A phenylalanine sits just two residues after the first methionine of Cmr5, a type III-B CRISPR protein from Dolichospermum. It marks one edge of the site addressed here by an 80-residue minibinder.

Target sequence: MTFDPRTIATPTYDALNNLRNLHRQDDTRLKQQKSQAVELYTYLSTWGIMRLKAEEMALPDGMMGKRQVVQKFFECLQTISETQNLSGQQGLTTLKNLNTDEYLGITGLGLALAQEFSFWATAIYAGIEGE

Starting binder: HLTRRERWARREAEILRGQLRFLRRRLARAKKGDSALSPEEVEELIEAIYRRSEDAIRRRFPPDEERERALRELREIYLQ

Co-folded model of the target and the binder:
Amino acid sequence: MTFDPRTIATPTYDALNNLRNLHRQDDTRLKQQKSQAVELYTYLSTWGIMRLKAEEMALPDGMMGKRQVVQKFFECLQTISETQNLSGQQGLTTLKNLNTDEYLGITGLGLALAQEFSFWATAIYAGIEGE
Amino acid sequence: HLTRRERWARREAEILRGQLRFLRRRLARAKKGDSALSPEEVEELIEAIYRRSEDAIRRRFPPDEERERALRELREIYLQ
């Protein structure tokens, strides 16, 4: 079978497109979504996956657009890594309890997924000024 | 005496080894039908992780012999 790169790209495109469609064109939450998605790879590669999960839990309702992106990222990551209880409130505990190979593998998938999020955000949020 | 870049590259290689141990176990499960992902989809994830590691080396090193040694090590890990 020839390599098909869409295993990560299609879920990422669908995820961001669905988030964009939650809000009207002029909603500030779209600016927040763009800002978070564009920065996602850099954040993850700098601070690590546990800090990104903690950020999801710490973002206030005034930053709902940013929280939406991080939450969707972990939903996608849970699916492609087949790691139970990664999305949602138990995610930090799940990450804390991973063995070394699991942590490294899930982090690697997270970095690949975040690259796709950052790449597709430019197209999906075209015309939206990020924050 | 390893340079700062050489220590970093050695660490990246060890990280990739662990990442691929994880994904190769997942590939084996997918081949048995014990996964929601097909074996082809897991192979795509393996390729994506390898390419990210390769890109990280290319961004960190100029096109020199040190970079080529680091890339060769990653390729050896990937072909295991």
């Amino acid at each position: 079978m020839t390599f098909d790169p869409r295993t990560i790209a299609t879920p990422t495109y669908d995820a961001l497109n669905n988030l964009r469609n939650l809000h009207r064109q002029d909603d500030t939450r779209l600016k927040q979504q763009k800002s978070q998605a564009v920065e996602l790879y850099t954040y993850l590669s700098t601070w690590g996956i546990m800090r990104l999960k903690a950020e999801e839990m710490a973002l206030p309702d005034g930053m709902m657009g940013k929280r939406q992106v991080v939450q969707k990222f972990f939903e996608c990551l849970q699916t492609i890594s087949e790691t139970q209880n990664l999305s949602g409130q138990q995610g930090l505990t799940t990450l804390k309890n991973l063995n070394t190979d699991e942590y490294l593998g899930i982090t690697g998938l997270g970095l690949a997924l975040a690259q796709e999020f950052s790449f597709w955000a430019t197209a999906i949020y075209a015309g939206i000024e990020g924050e | 005496h390893l340079t700062r870049r050489e220590r970093w590259a050695r660490r990246e290689a060890e990280i990739l080894r662990g990442q691929l141990r994880f994904l190769r176990r997942r590939l084996a499960r997918a081949k048995k039908g014990d996964s929601a992902l097909s074996p082809e989809e897991v192979e795509e994830l393996i390729e994506a992780i390898y390419r990210r590691s390769e890109d990280a080396i290319r961004r960190r090193f100029p096109p020199d012999e040190e970079r080529e040694r680091a890339l060769r090590e990653l390729r050896e890990i990937y072909l295991q």

At the start, binder helix 1 lay along the target helix that runs through D101, G105 and L109. The following loop met the target's I80 and E82, and helix 2 reached its F3 and T7. Each mutant was built on and compared with the current lead, initially the starting binder, and all changes were made in the binder. Structures and outcomes alike came from computational assessment of the interface, with nothing measured in the laboratory.

R26→K/R52→K scored about level with the starting binder, which remained the lead. On helix 1, K26 kept the salt bridge to the target's E82 and touched S81, though it lost arginine's hydrogen bond to the S81 backbone. On helix 2, K52 lay against the target's L111 as before. Lysine preserves both positive charge and a long aliphatic stem, which probably explains the tolerance.

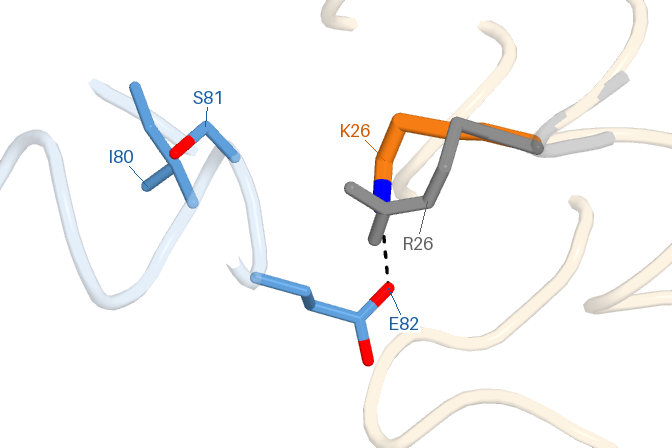
R26→K beside the target's I80, S81 and E82, with the old side chain in gray, the new one in orange and target residues in blue. Dashes in these pictures mark polar contacts in a single prediction; a bond that most other predictions lack is treated as absent in the text.

R21→M/R51→Y was predicted to bind far worse. R21 on helix 1 had formed a salt bridge with the target's D101, which neutral methionine cannot do, and R51 on helix 2 had rested against the target's F3. The mutant could not be placed reliably, so its own contacts were unknown.

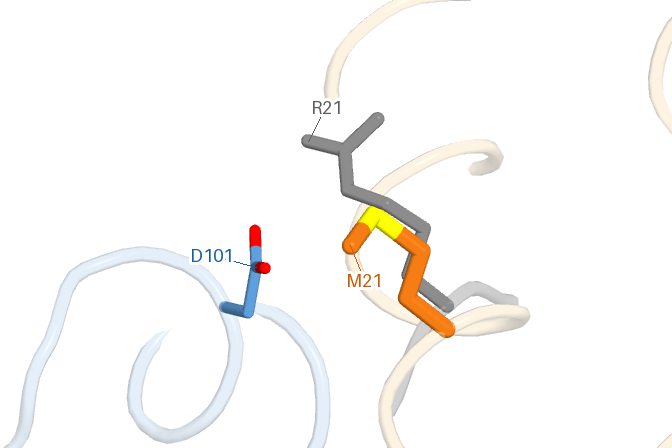
R21→M and the target's D101.

R21→A/R51→A also scored far below the lead. A21 only grazed the target's D101, and A51 had no consistent partner. Long side chains seemed useful for reaching these edges of the site, but with both arginines removed together, the loss could not be assigned to either.

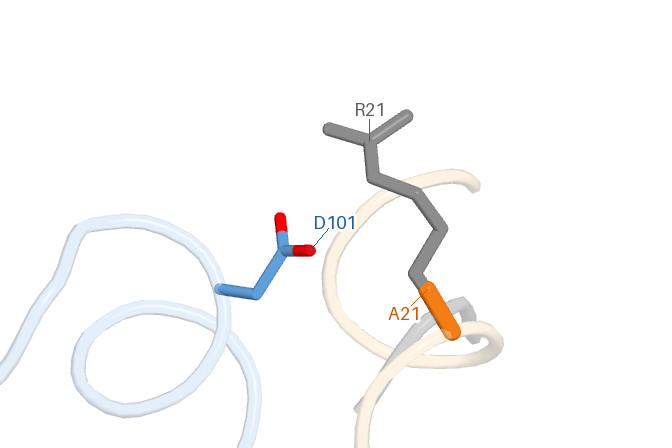
R21→A next to the target's D101.

With L23→Q/E47→R, predicted binding fell sharply. L23 on helix 1 had packed against the target's L109, and E47 on helix 2 against its F3. No dependable model of the complex emerged. A polar amide may have been a poor substitute in a leucine-to-leucine contact, although the charge reversal at 47 could also have mattered.

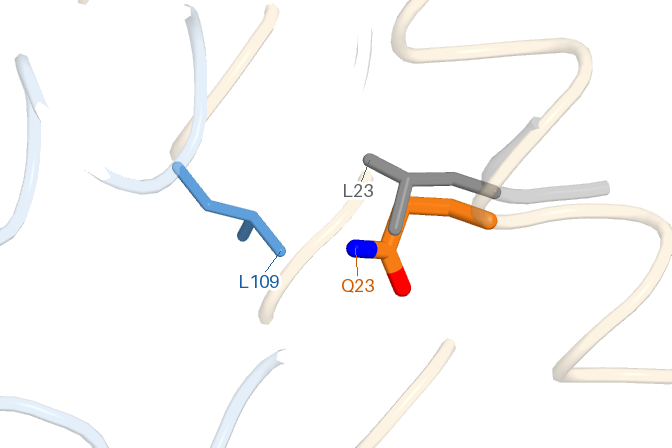
L23→Q with the target's L109.

G18→A/R52→Q scored above the starting binder and became the current lead. Where G18 on helix 1 had hardly reached the target's D101 and L104, alanine's methyl group packed on both; alanine also favors a helix more than glycine does. Q52 kept the contact with the target's L111, added A112 and hydrogen-bonded to the backbone of G108. The binder's I15 lost touch with L104. Either change could have supplied the gain, apparently through a closer fit to the target helix.

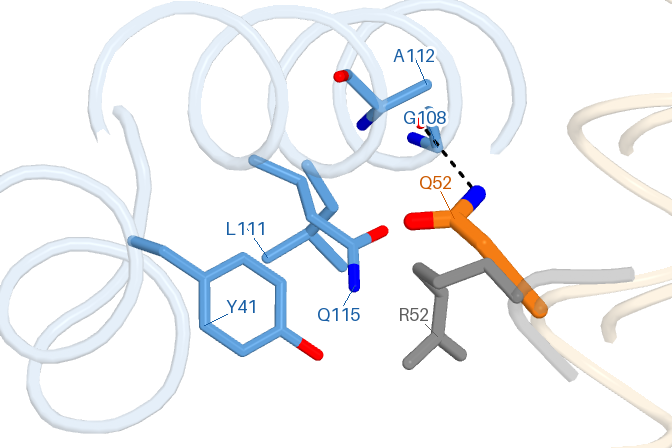
R52→Q among the target's Y41, G108, L111, A112 and Q115.

F22→Q/A36→Y was predicted to bind much worse than this new lead, and its position on the target was uncertain. The F22 ring on helix 1 had covered the target's E102, G105 and I106. Glycine leaves room on a helix surface for a broad, flat side chain, a role that flexible, polar glutamine may fill poorly. In the loop, A36 had bonded to the target's E82 through its backbone, an arrangement that a bulky tyrosine might have disturbed.

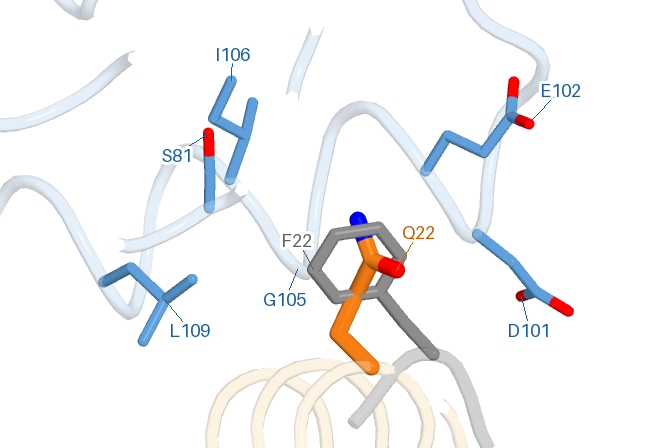
F22→Q facing the target's S81, D101, E102, G105, I106 and L109.

E44→D/A48→I was predicted to bind better and took over as the current lead. Both positions lie on helix 2. E44 had held its negative charge close to the target's D4. The shorter D44 avoided that close approach, hydrogen-bonded to the D4 backbone and to T7, and added packing on F3. A48 had scarcely reached the target's I8 and A112, whereas I48 packed on F3 and I8, while the binder's L45 gave up its I8 contact. Reduced repulsion and fuller hydrophobic packing were both plausible contributors.

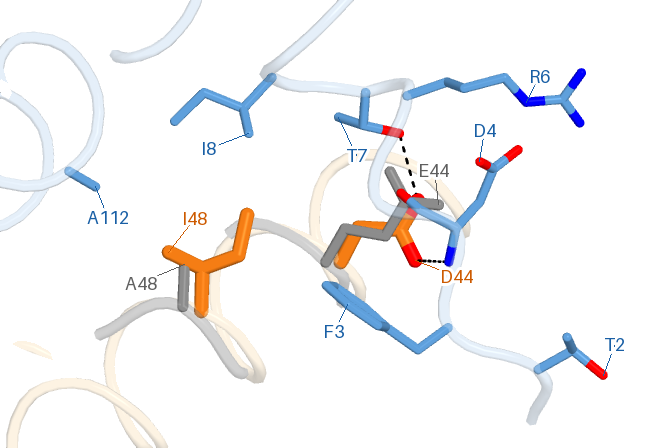
E44→D/A48→I with the target's F3, D4, T7, I8 and A112.

L45→A/R51→K scored far below the current lead and gave no trustworthy pose. From helix 2, L45 had spanned the target's T7, I80 and L109, which lie on separate helices. Alanine would probably leave a gap at that junction. The switch to lysine kept the charge at 51, but its effect on packing against the target's F3 was unknown.

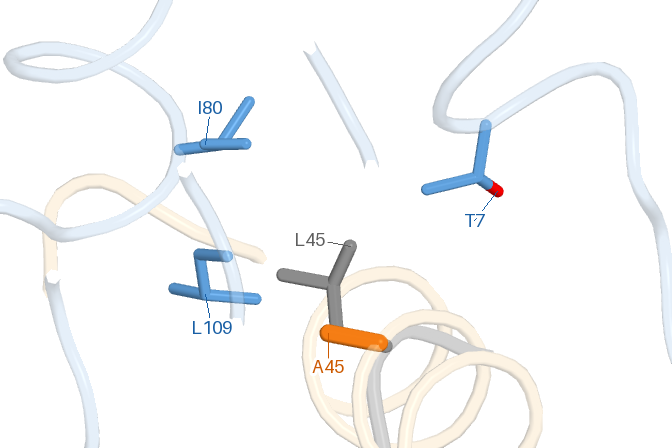
L45→A laid onto the earlier design's pose, with the target's T7, I80 and L109.

For L37→D/I48→Y, the prediction was much weaker binding, with no reliable placement. The loop residue L37 had rested on the target's I80, a nonpolar partner that offers nothing to a carboxylate. Tyrosine, meanwhile, may have been too large for the space that I48 occupied between the target's F3 and I8.

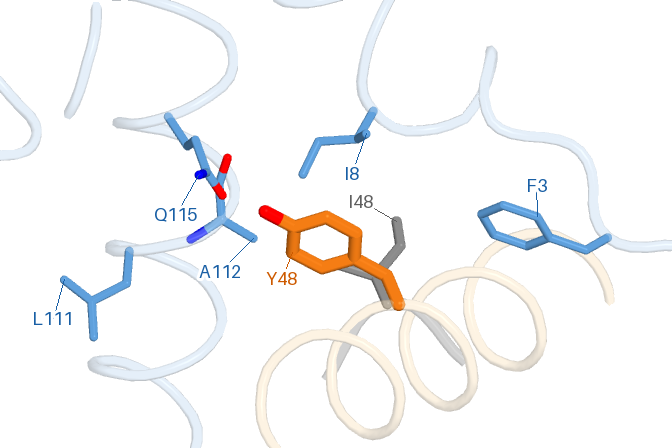
I48→Y superimposed on the earlier design's pose, near the target's F3, I8, L111, A112 and Q115.

F22→I/R51→L scored far lower than the lead. I22 still met the target's G105 and I106, but exchanged D101 and E102 for S81 and L109. Nearby, the binder's A18 left D101, and Q19 moved its hydrogen bond from the backbone of the target's L104 to that of G108. L51 kept the contact with F3. The pattern suggested that helix 1 sat differently without the ring, though a cost from losing R51 could not be excluded.

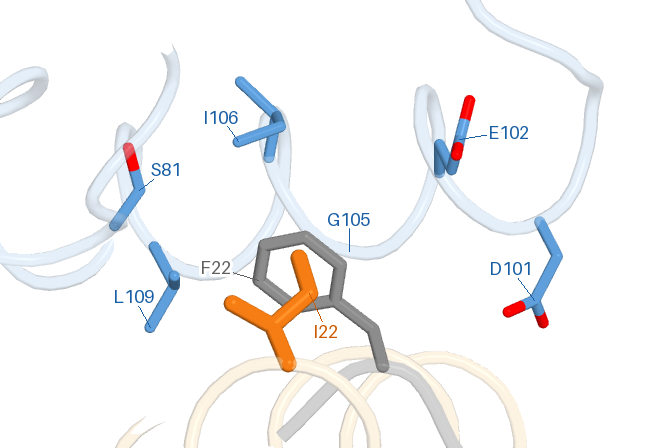
F22→I amid the target's S81, D101, E102, G105, I106 and L109.

A18→H/D55→E left predicted binding essentially unchanged and was not carried forward. H18 packed on the target's T100 and L104 and hydrogen-bonded to D101, while the binder's Q52 gained a bond to the A112 backbone. Position 55 on helix 2 had no lasting target contact with either acid. There was evidently room for histidine at 18, but the added bonds brought no net advantage.

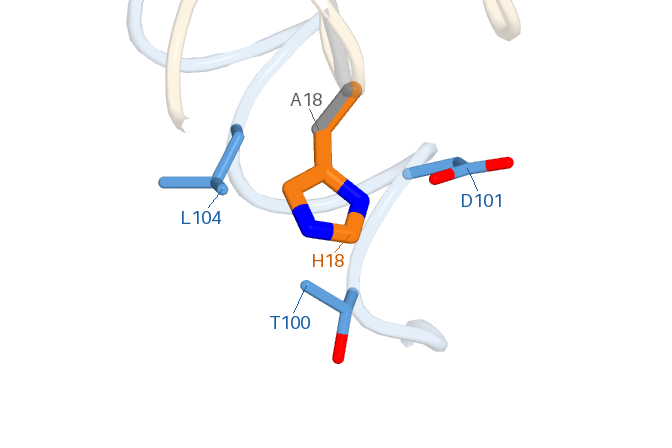
A18→H beside the target's T100, D101 and L104.

F22→R/E47→N came out far below the current lead, and the complex could not be modelled with confidence. Arginine might seem suited to the target's acidic D101 and E102, but F22 had also covered G105 and I106, where a charged group would be costly to bury. Asparagine shortened the side chain that had reached the target's F3 from position 47, and may have added to the loss.

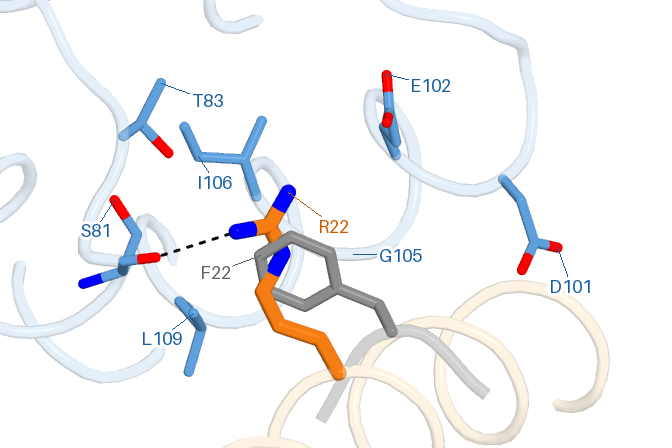
F22→R with the target's D101, E102, G105, I106 and L109.

F22→L/I49→V was predicted to bind far worse. L22 packed on the target's G105, I106 and L109 but not on D101 or E102. As with isoleucine at 22, the binder's A18 lost D101 and Q19 lost L104, hinting that hydrophobicity alone did not replace the ring's shape. On helix 2, I49 had packed on the target's G108 and L109, whereas the smaller valine merely brushed L109 and A112.

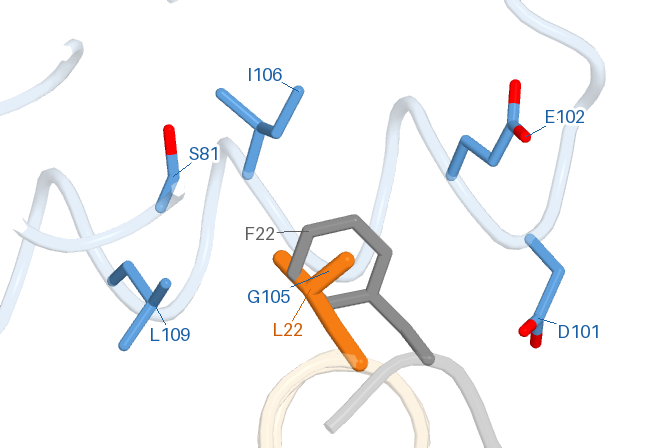
F22→L against the target's D101, E102, G105, I106 and L109.

L37→H/I49→A scored below the lead. H37 left the target's I80 for T79 and E82, hydrogen-bonding to the T79 backbone, and A49 made no sustained contact. The new bond apparently did not repay the loss of hydrophobic packing. The binder's Q19 again shifted from the target's L104 to G108, this time with F22 intact, so that rearrangement was not specific to removing the ring.

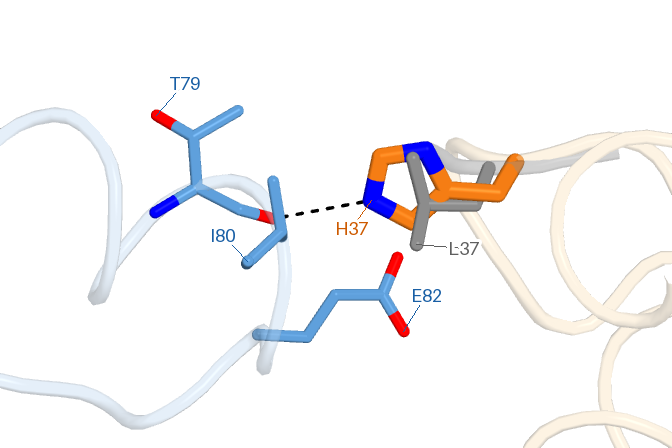
L37→H by the target's T79, I80 and E82.

A18→N/L45→I brought a large drop in predicted binding. N18 touched the target's D101 and L104 just as alanine had. I45 kept T7 and L109 but traded I80 for I8. Elsewhere, the binder's F22 lost D101 and Q52 gained a hydrogen bond to the target's Q115. These modest differences did not explain so large a drop, though both new residues are less favorable in helices than those they replaced.

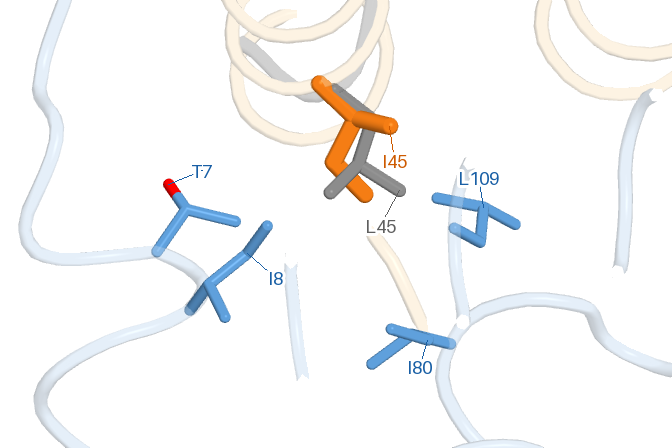
L45→I among the target's T7, I8, I80 and L109.

D44→A/R51→W was predicted to bind worse than the lead. A44 retained only packing on the target's T7, losing the hydrogen bonds to D4 and T7 and the contact with F3. W51 did not settle against F3 despite its aromatic surface, and the binder's F22 lost D101. A looser hold on the target's N-terminal segment was the likely cause.

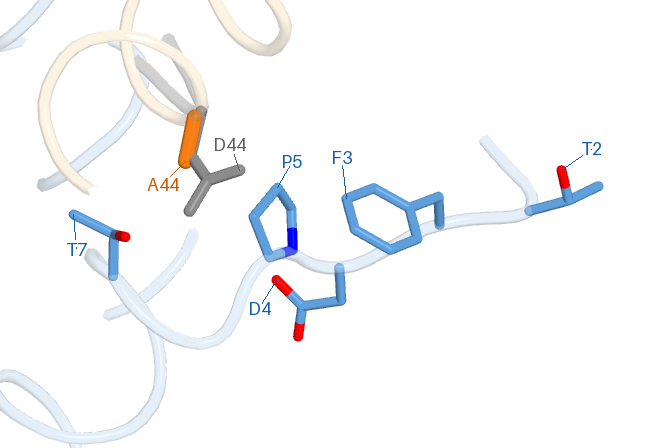
D44→A alongside the target's F3, D4, P5 and T7.

F22→D/I48→W scored far below the current lead. The binder shifted on the target, and neither new residue found a stable contact. Its E41 lost the target's T7, and D44 lost both F3 and the bond to the D4 backbone. Repulsion between D22 and the target's D101 and E102, or crowding by tryptophan near F3 and I8, could have displaced it.

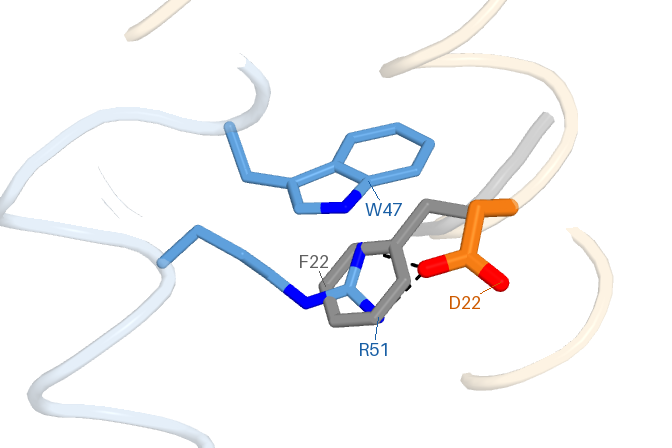
F22→D with the old binder laid onto the new pose, showing the target's W47 and R51.

The best design overall carried G18→A/E44→D/A48→I/R52→Q. It was predicted to bind far better than the starting binder, with a confidently modelled interface.

Final binder: HLTRRERWARREAEILRAQLRFLRRRLARAKKGDSALSPEEVEDLIEIIYRQSEDAIRRRFPPDEERERALRELREIYLQ

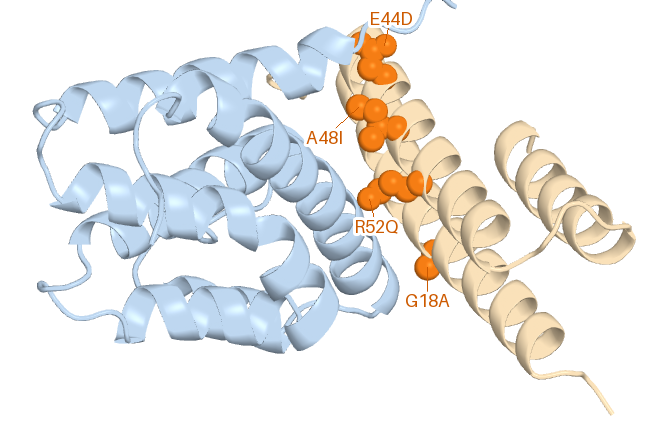
The whole final complex, with the target in pale blue, the binder in pale orange and side chains that differ from the start as orange spheres.

Because changes came in pairs, the preferences at single positions remained inferences. The predictions favored a hydrophobic center on the binder: F22 over the target's G105 and I106, L23 and I49 against L109, L45 at the junction of T7, I80 and L109, L37 on I80, and a medium-sized isoleucine at 48 against F3 and I8.

Around that center, they favored a short hydrogen-bonding aspartate at 44 for the target's D4 and T7, Q19 bonded to the L104 backbone, R21 paired with D101, and glutamine at 52 near A112. R51 lay against F3 in every lead. Alanine or histidine suited position 18, and lysine was tolerated at 26. On this evidence, the things to avoid were replacing the ring at 22, shrinking 45 or 49, putting polar groups at 23 or 37, placing large aromatics at 48, and removing the arginines at 21 and 51 together.